Interviewer: The starting design is a 63-residue minibinder: MDKDDEKPLYLILAEHYDRKSKGYKKSPALKKSGEEVLKYNGDSDEFRKLVKKYIRLAKKVLQ

Its target is a two-component system response regulator from Galbibacter: MEKKVMNVVVIDDHRMFTKQLKDIIQEVGEKESMRINTVEVHSSAQAMDLLEQTSLAYTIDFVFLDIKLPHMAEKNIITGEDIGLMIKKRYPKSKIVIVTTYNEPYRIGTLLKQLDPAAFLIKSDLDPKEFYLIIRQIITGVKYYSPTVLTVLESYMRNDYNLDEIDRRILYELASGANLSEIAEIVPLSRSALAKRKSQLRIRLNVKSAENRKLIETARELGLI

Folding the sequences together gives this model.
Amino acid sequence: MEKKVMNVVVIDDHRMFTKQLKDIIQEVGEKESMRINTVEVHSSAQAMDLLEQTSLAYTIDFVFLDIKLPHMAEKNIITGEDIGLMIKKRYPKSKIVIVTTYNEPYRIGTLLKQLDPAAFLIKSDLDPKEFYLIIRQIITGVKYYSPTVLTVLESYMRNDYNLDEIDRRILYELASGANLSEIAEIVPLSRSALAKRKSQLRIRLNVKSAENRKLIETARELGLI
Amino acid sequence: MDKDDEKPLYLILAEHYDRKSKGYKKSPALKKSGEEVLKYNGDSDEFRKLVKKYIRLAKKVLQ
């Protein structure tokens, strides 16, 4: 009686990292008496080609995904986030493992909500000595969030400054260079309501200057964005 | 864009503590609080209050 093969895809443009991950996953497979087929993918274009193939008659069990993939020269640049959302839609039983250098608190929160990943690994959190055990935990079905991710989650729950989702979005978009007219296109508030919210945020965060730069600097220092 | 497909961060965090507390002896209060959180539909101020209570109870078990 043959055991089903576990299919794993590793998507990251850093070839040495994908090789290291593949080797660790194979070692876990041997230790756990699991047959694991691991495919390395080094670009968003390669990832799209793989995910669209009809020859994948069985499910992809795990996708290790670097959200911060390099931009392609092609006109239709597909981001790591887009790939993650496509995986959730097309392969709903697949488990997504985020492995990335990306560490902005607002983006971490957004990715958690959108992808509900089986694990979220910030590369700078990873100790090489622990990496095997973390991967083994993930492959055997236990969710894992690295320390930076947990800090973001705990900060959202504490909500020391009583911010709602709209407040957090405003701060993030201002930090990205958006003006209030542009933000009004994204959130369900008028421009005047946004201006009022921004003024309230400045007071709530104890920012004495009316400058956006100072509000943004303070929000970053507090770990809000 | 459809925010109805998103999972609330408060639920994600509650599930994290539920997993961490697995294998510990749970009081009836902790069990009831966890059930209230996991049964809740939506992400409201009421839900967030339930989650904060649940996590506070779970943290006492983990100490």

How does the binder sit?

Designer: Its helix 1 lays L9, I12 and L13 across a patch that includes target L112, L153 and M157, while helix 3 reaches target E154 and M157. All structures and binding effects here are predictions, not experimental findings.

Interviewer: The first candidate is Y10→I/R19→Q/K52→T/I55→H. Binder Y10, K52 and I55 touch target M157, Y10 also hydrogen-bonds to the target backbone, and R19 rests against target K143. Does it attach better?

Designer: No, it is predicted to attach far less well, and no reliable pose emerges. Disturbing several neighbours of target M157 may be responsible, but no single change can be blamed.

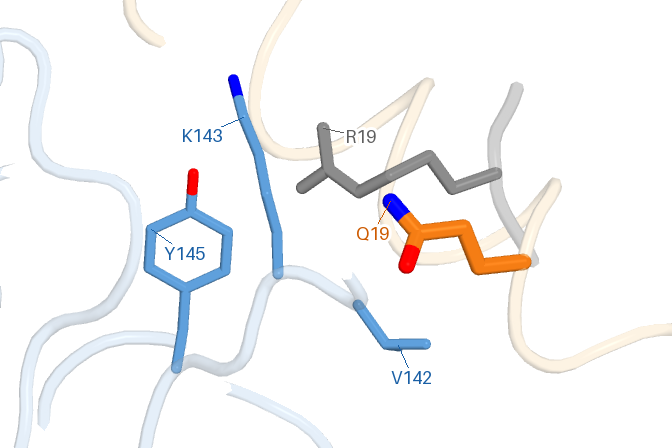
R19→Q near target V142, K143 and Y145, with the old side chain gray, the new one orange and target residues blue. Here and below, any dashes link polar atoms that lie close in one sampled model; the discussion ignores those that don't recur across predictions.

Interviewer: Could K3→D, in a binder loop with no stable target contact, boost binding?

Designer: No, predicted binding falls. D3 makes no lasting contact either. Binder H16 gains contact with target Y145, while Y10 loses its hydrogen bond to the target M157 backbone, so the harm may be indirect.

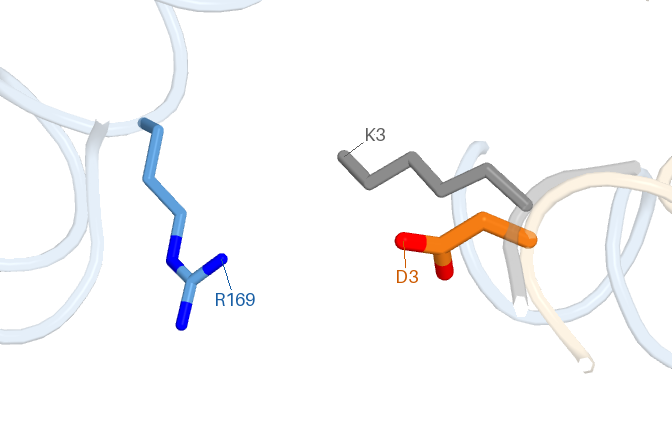
K3→D, shown with target R169.

Interviewer: Binder R19 sits beside a like charge, target K143. How does R19→Y alter recognition?

Designer: Predicted recognition worsens greatly, leaving no dependable pose. Removing repulsion is apparently not enough, and a bulky ring may fit poorly here.

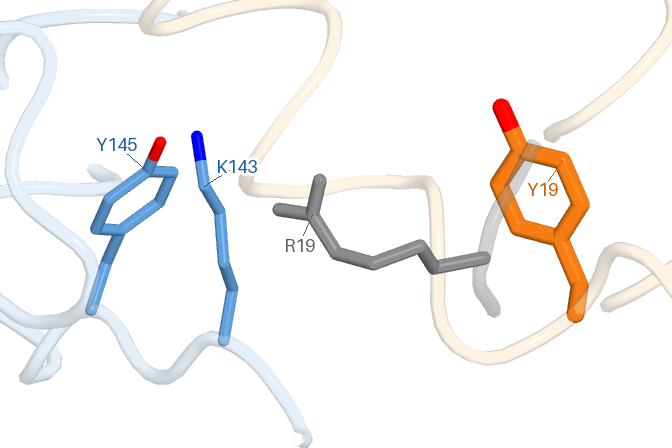
R19→Y laid onto the earlier pose, beside target K143 and Y145.

Interviewer: Binder Y10 touches target M157 and hydrogen-bonds to the backbone of Y156 and M157. What does Y10→L do to affinity?

Designer: Predicted affinity increases, making this the current lead. L10 still touches M157, and the pose shifts. Binder E6 moves from target K113 and Q114 to Y156, binder K7 loses its backbone bond to K113, and binder R48 now bonds to the Y156 backbone. The smaller leucine may let helix 3 take over tyrosine's hydrogen bonding.

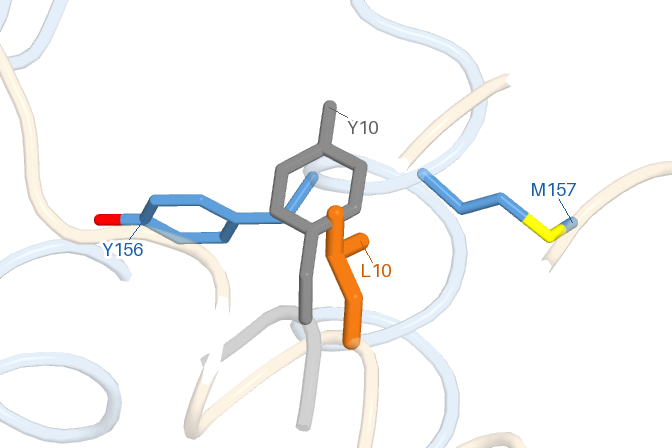
Y10→L beside target Y156 and M157.

Interviewer: Binder P8 now touches target K113. How does P8→F compare with the current lead?

Designer: It is predicted to underperform by a wide margin. F8 reaches target K113 and D116, but binder E6, L9 and I12 lose contact with target Y156, K113 and L112, respectively. New contacts at the edge seem to cost central packing.

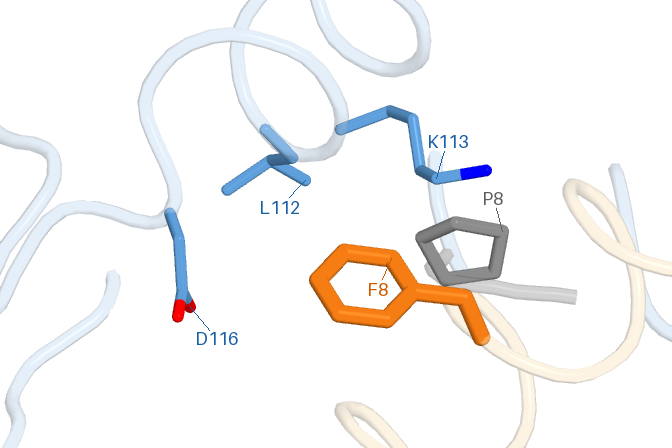
P8→F near target L112, K113 and D116.

Interviewer: Next is E6→I/L38→F/K52→R/I55→V. Binder E6 lies against target Y156, K52 and I55 against target M157, and L38 has no regular contact. Is binding better?

Designer: Better, yes, in the prediction, and all four changes join L10 in the current lead. I6 stays on target Y156, binder V51 and V55 touch M157, and R52 hydrogen-bonds to the backbone of target M157 and R158. Isoleucine plausibly suits the aromatic ring, and arginine the backbone carbonyls, though this candidate cannot separate their contributions.

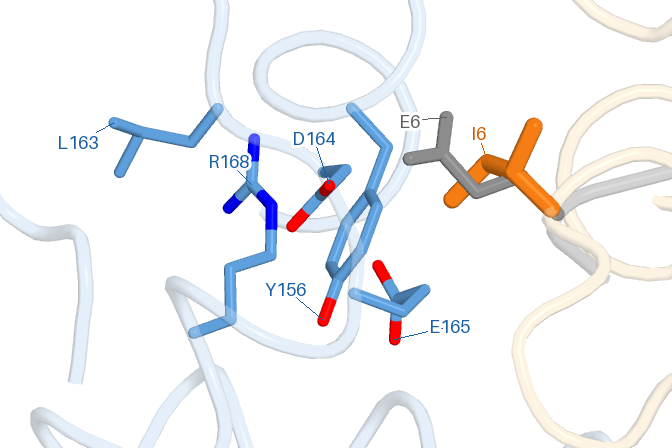
E6→I among target Y156, L163, E165 and R168.

Interviewer: In K3→D/S27→T/E46→G/R52→K, binder R52 holds those backbone bonds, K3 grazes target K113, and the others lack stable contacts. Does it attach better?

Designer: No, it is predicted to attach about as before, so the lead stays. K52 lies against target M157 and R158 without the hydrogen bonds, suggesting they are dispensable.

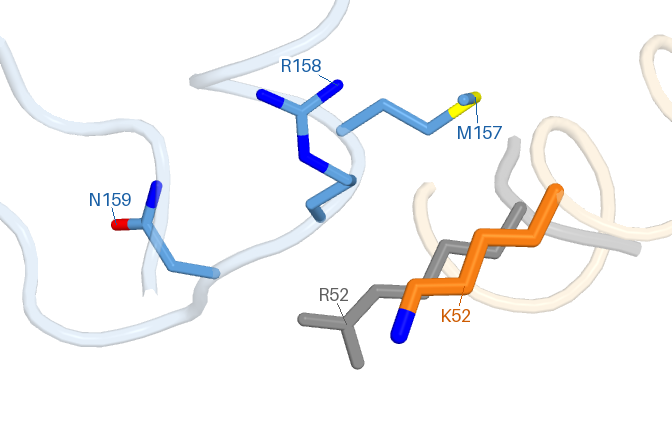
R52→K beside target M157, R158 and N159.

Interviewer: Could D4→K/P8→Y/L9→E/L10→Y boost binding? Binder L9 nestles among target G109, L112, K113, L153 and Y156. L10 touches target M157, D4 brushes target E165, and P8 now has no consistent partner.

Designer: No, binding is expected to drop sharply, with no trustworthy pose. Burying glutamate in L9's largely nonpolar pocket is a likely cause, though the other changes may contribute.

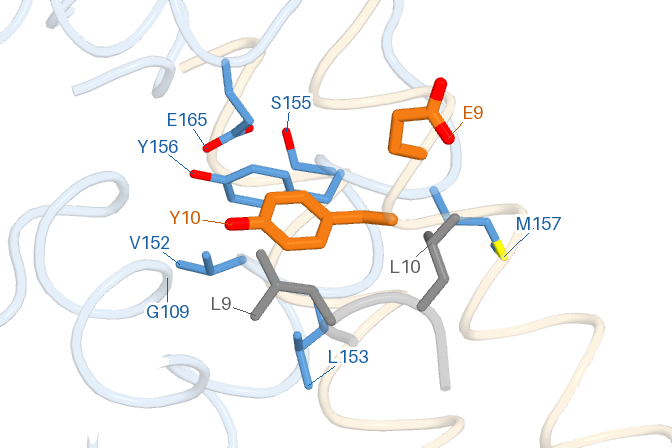
L9→E/L10→Y laid onto the earlier pose, near target G109, L153, Y156 and M157.

Interviewer: How does D5→N/I6→A/L9→I/L13→K alter recognition? Binder D5 skims target K113, I6 touches target Y156, L9 fills that pocket, and L13 covers target L153, E154 and M157.

Designer: Modelled recognition worsens greatly, and the binder's placement becomes uncertain. Lysine brings charge to a mostly greasy patch, alanine offers less surface, and isoleucine branches differently from leucine. Any of these could hurt.

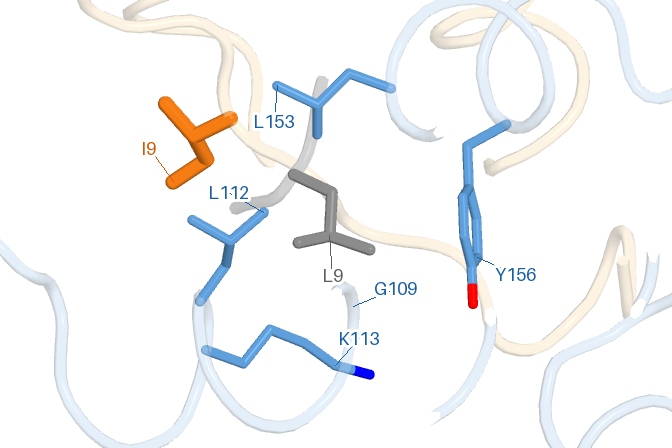
L9→I laid onto the earlier pose, among target G109, L112, K113, L153 and Y156.

Interviewer: Binder L11 has no persistent target contact. What does L11→G do to affinity?

Designer: Computed affinity decreases. The pose shifts, with binder I6 and L9 leaving target Y156 for M157, and L9 losing target G109. Flexible glycine probably destabilises the helix that presents them.

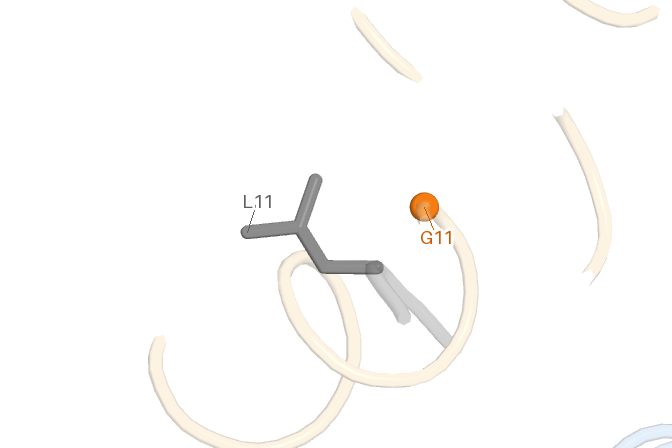
L11→G, with no target residue close enough to draw.

Interviewer: How does P8→F compare on this lead, where binder P8 has no regular target contact?

Designer: It is predicted to match the lead, which stays. F8 again meets target K113 and D116, and binder L9 again loses K113. This time binder positions 6 and 12 keep their contacts, which may explain the tolerance.

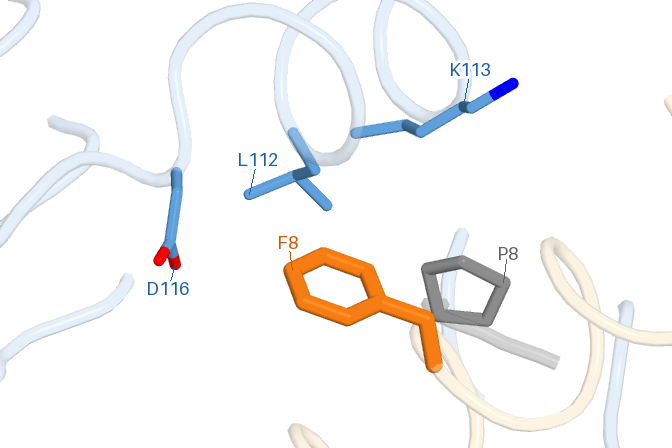
P8→F beside target L112, K113 and D116.

Interviewer: Binder K53, on helix 3, has no lasting target partner. Is binding better after K53→E?

Designer: Not better, but essentially unchanged in the prediction, so K53 stays. Binder R52 gains contact with target R158, but E53 engages nothing, which probably makes the charge reversal harmless.

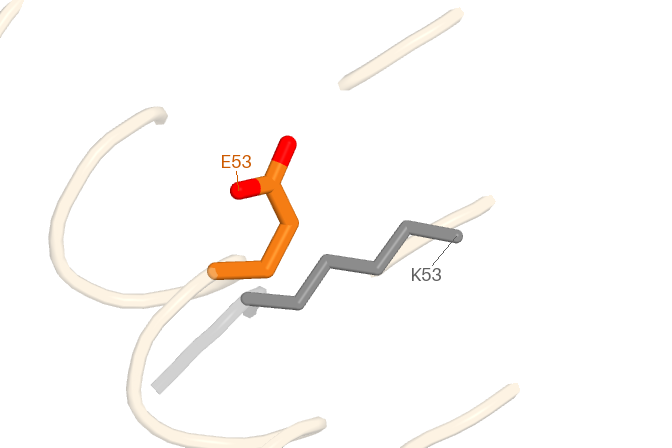
K53→E, with no target residue near enough to show.

Interviewer: Binder L10 rests on target M157. Does L10→R attach better?

Designer: No, it is predicted to attach far less well, without a credible pose. Tyrosine is accommodated here and leucine does better, so the trouble is probably burying a long, charged side chain against methionine.

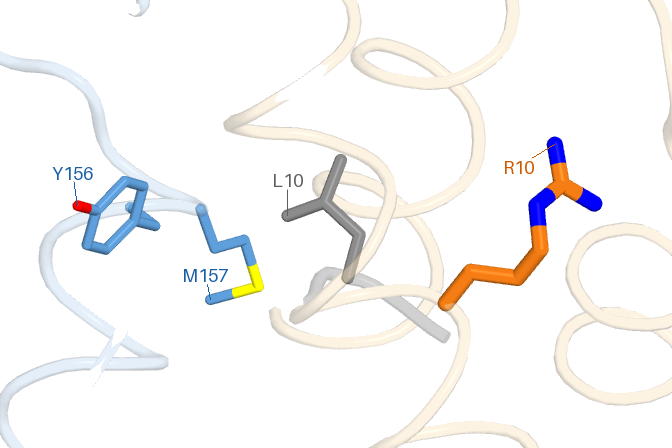
L10→R laid onto the earlier pose, beside target Y156 and M157.

Interviewer: Binder R19 now only brushes target K143 and Y145. Could R19→Q alone boost binding?

Designer: No, predicted binding stays level, and the lead is kept. Q19 touches target V142. This edge seems to accept a flexible polar residue, hinting that the first candidate suffers from its other changes, although the background differs.

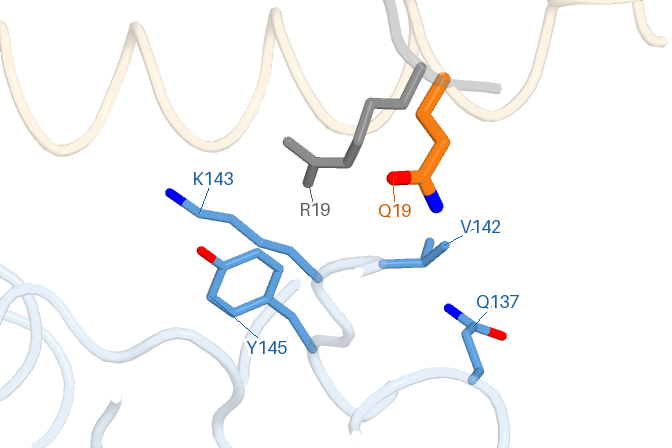
R19→Q near target Q137, V142, K143 and Y145.

Interviewer: Binder I6 leans on target Y156. How does I6→Q alter recognition?

Designer: Predicted recognition is about unchanged, so I6 stays. Q6 keeps the Y156 contact and hydrogen-bonds to target E165 and the L163 backbone. Those bonds may only repay the cost of shedding water.

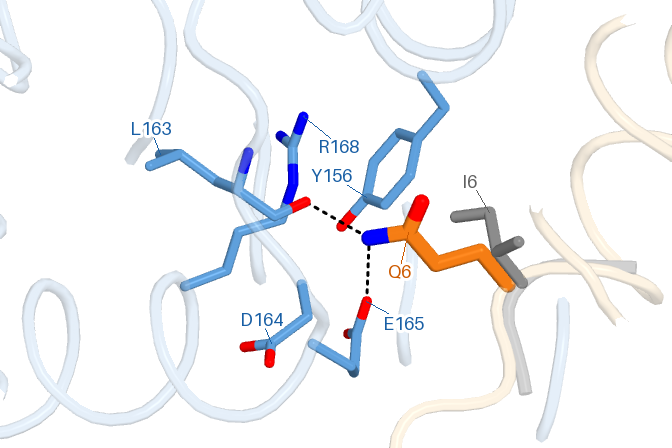
I6→Q among target Y156, L163, E165 and R168.

Interviewer: What does D4→P/L13→D/E15→D/K59→Y do to affinity? Binder L13 covers target L153, E154 and M157, and K59 forms a salt bridge with E154. D4 and E15 graze target E165 and K143, respectively.

Designer: Predicted affinity decreases steeply, and no convincing pose remains. Aspartate at 13 would sacrifice nonpolar packing and could repel target E154 just as the salt bridge disappears, but the changes are not isolated.

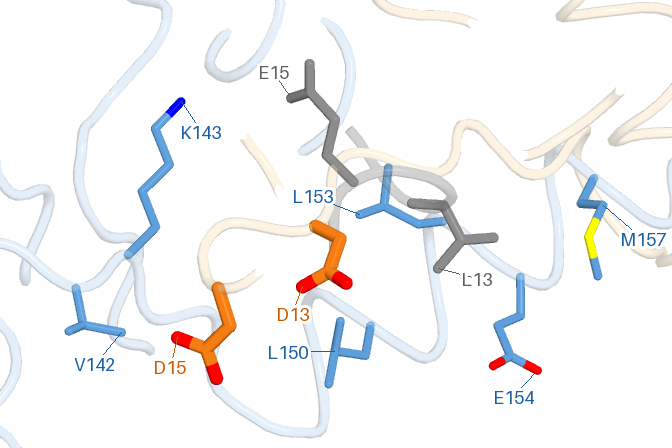
L13→D/E15→D laid onto the earlier pose, near target K143, L153, E154 and M157.

Interviewer: Which design comes out best overall?

Designer: The one carrying E6→I/Y10→L/L38→F/K52→R/I55→V, predicted to bind far better than the start: MDKDDIKPLLLILAEHYDRKSKGYKKSPALKKSGEEVFKYNGDSDEFRKLVRKYVRLAKKVLQ

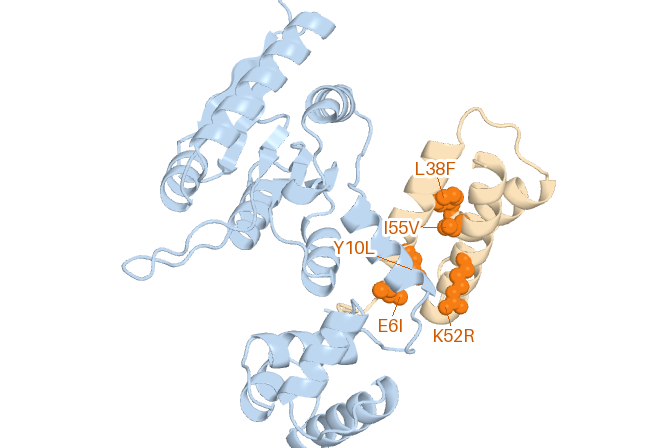
The final complex, with the target pale blue, the binder pale orange and side chains that differ from the start as orange spheres.

Interviewer: So what does this target want from a binder?

Designer: The predictions favor a nonpolar face on helix 1, with L9, I12 and L13 covering the patch around target L112 and L153. They favor leucine at 10 against target M157, the only improvement traced to a single change. Position 6 can meet target Y156 with either isoleucine or glutamine.

In the favored design, helix 3 surrounds target M157 with V51, V55, R48 and R52, and the arginines bond to the target backbone, though lysine appears adequate at 52. Binder H16 touches target L150, while Y17 and K59 give target E154 polar partners.

The predictions argue against arginine at 10, glycine at 11 and, less directly, charge at 9 or 13. Aromatic rings at 8 or 19 bring no gain and can cost a great deal, so preserving the central packing appears to matter more than adding contacts around its edge.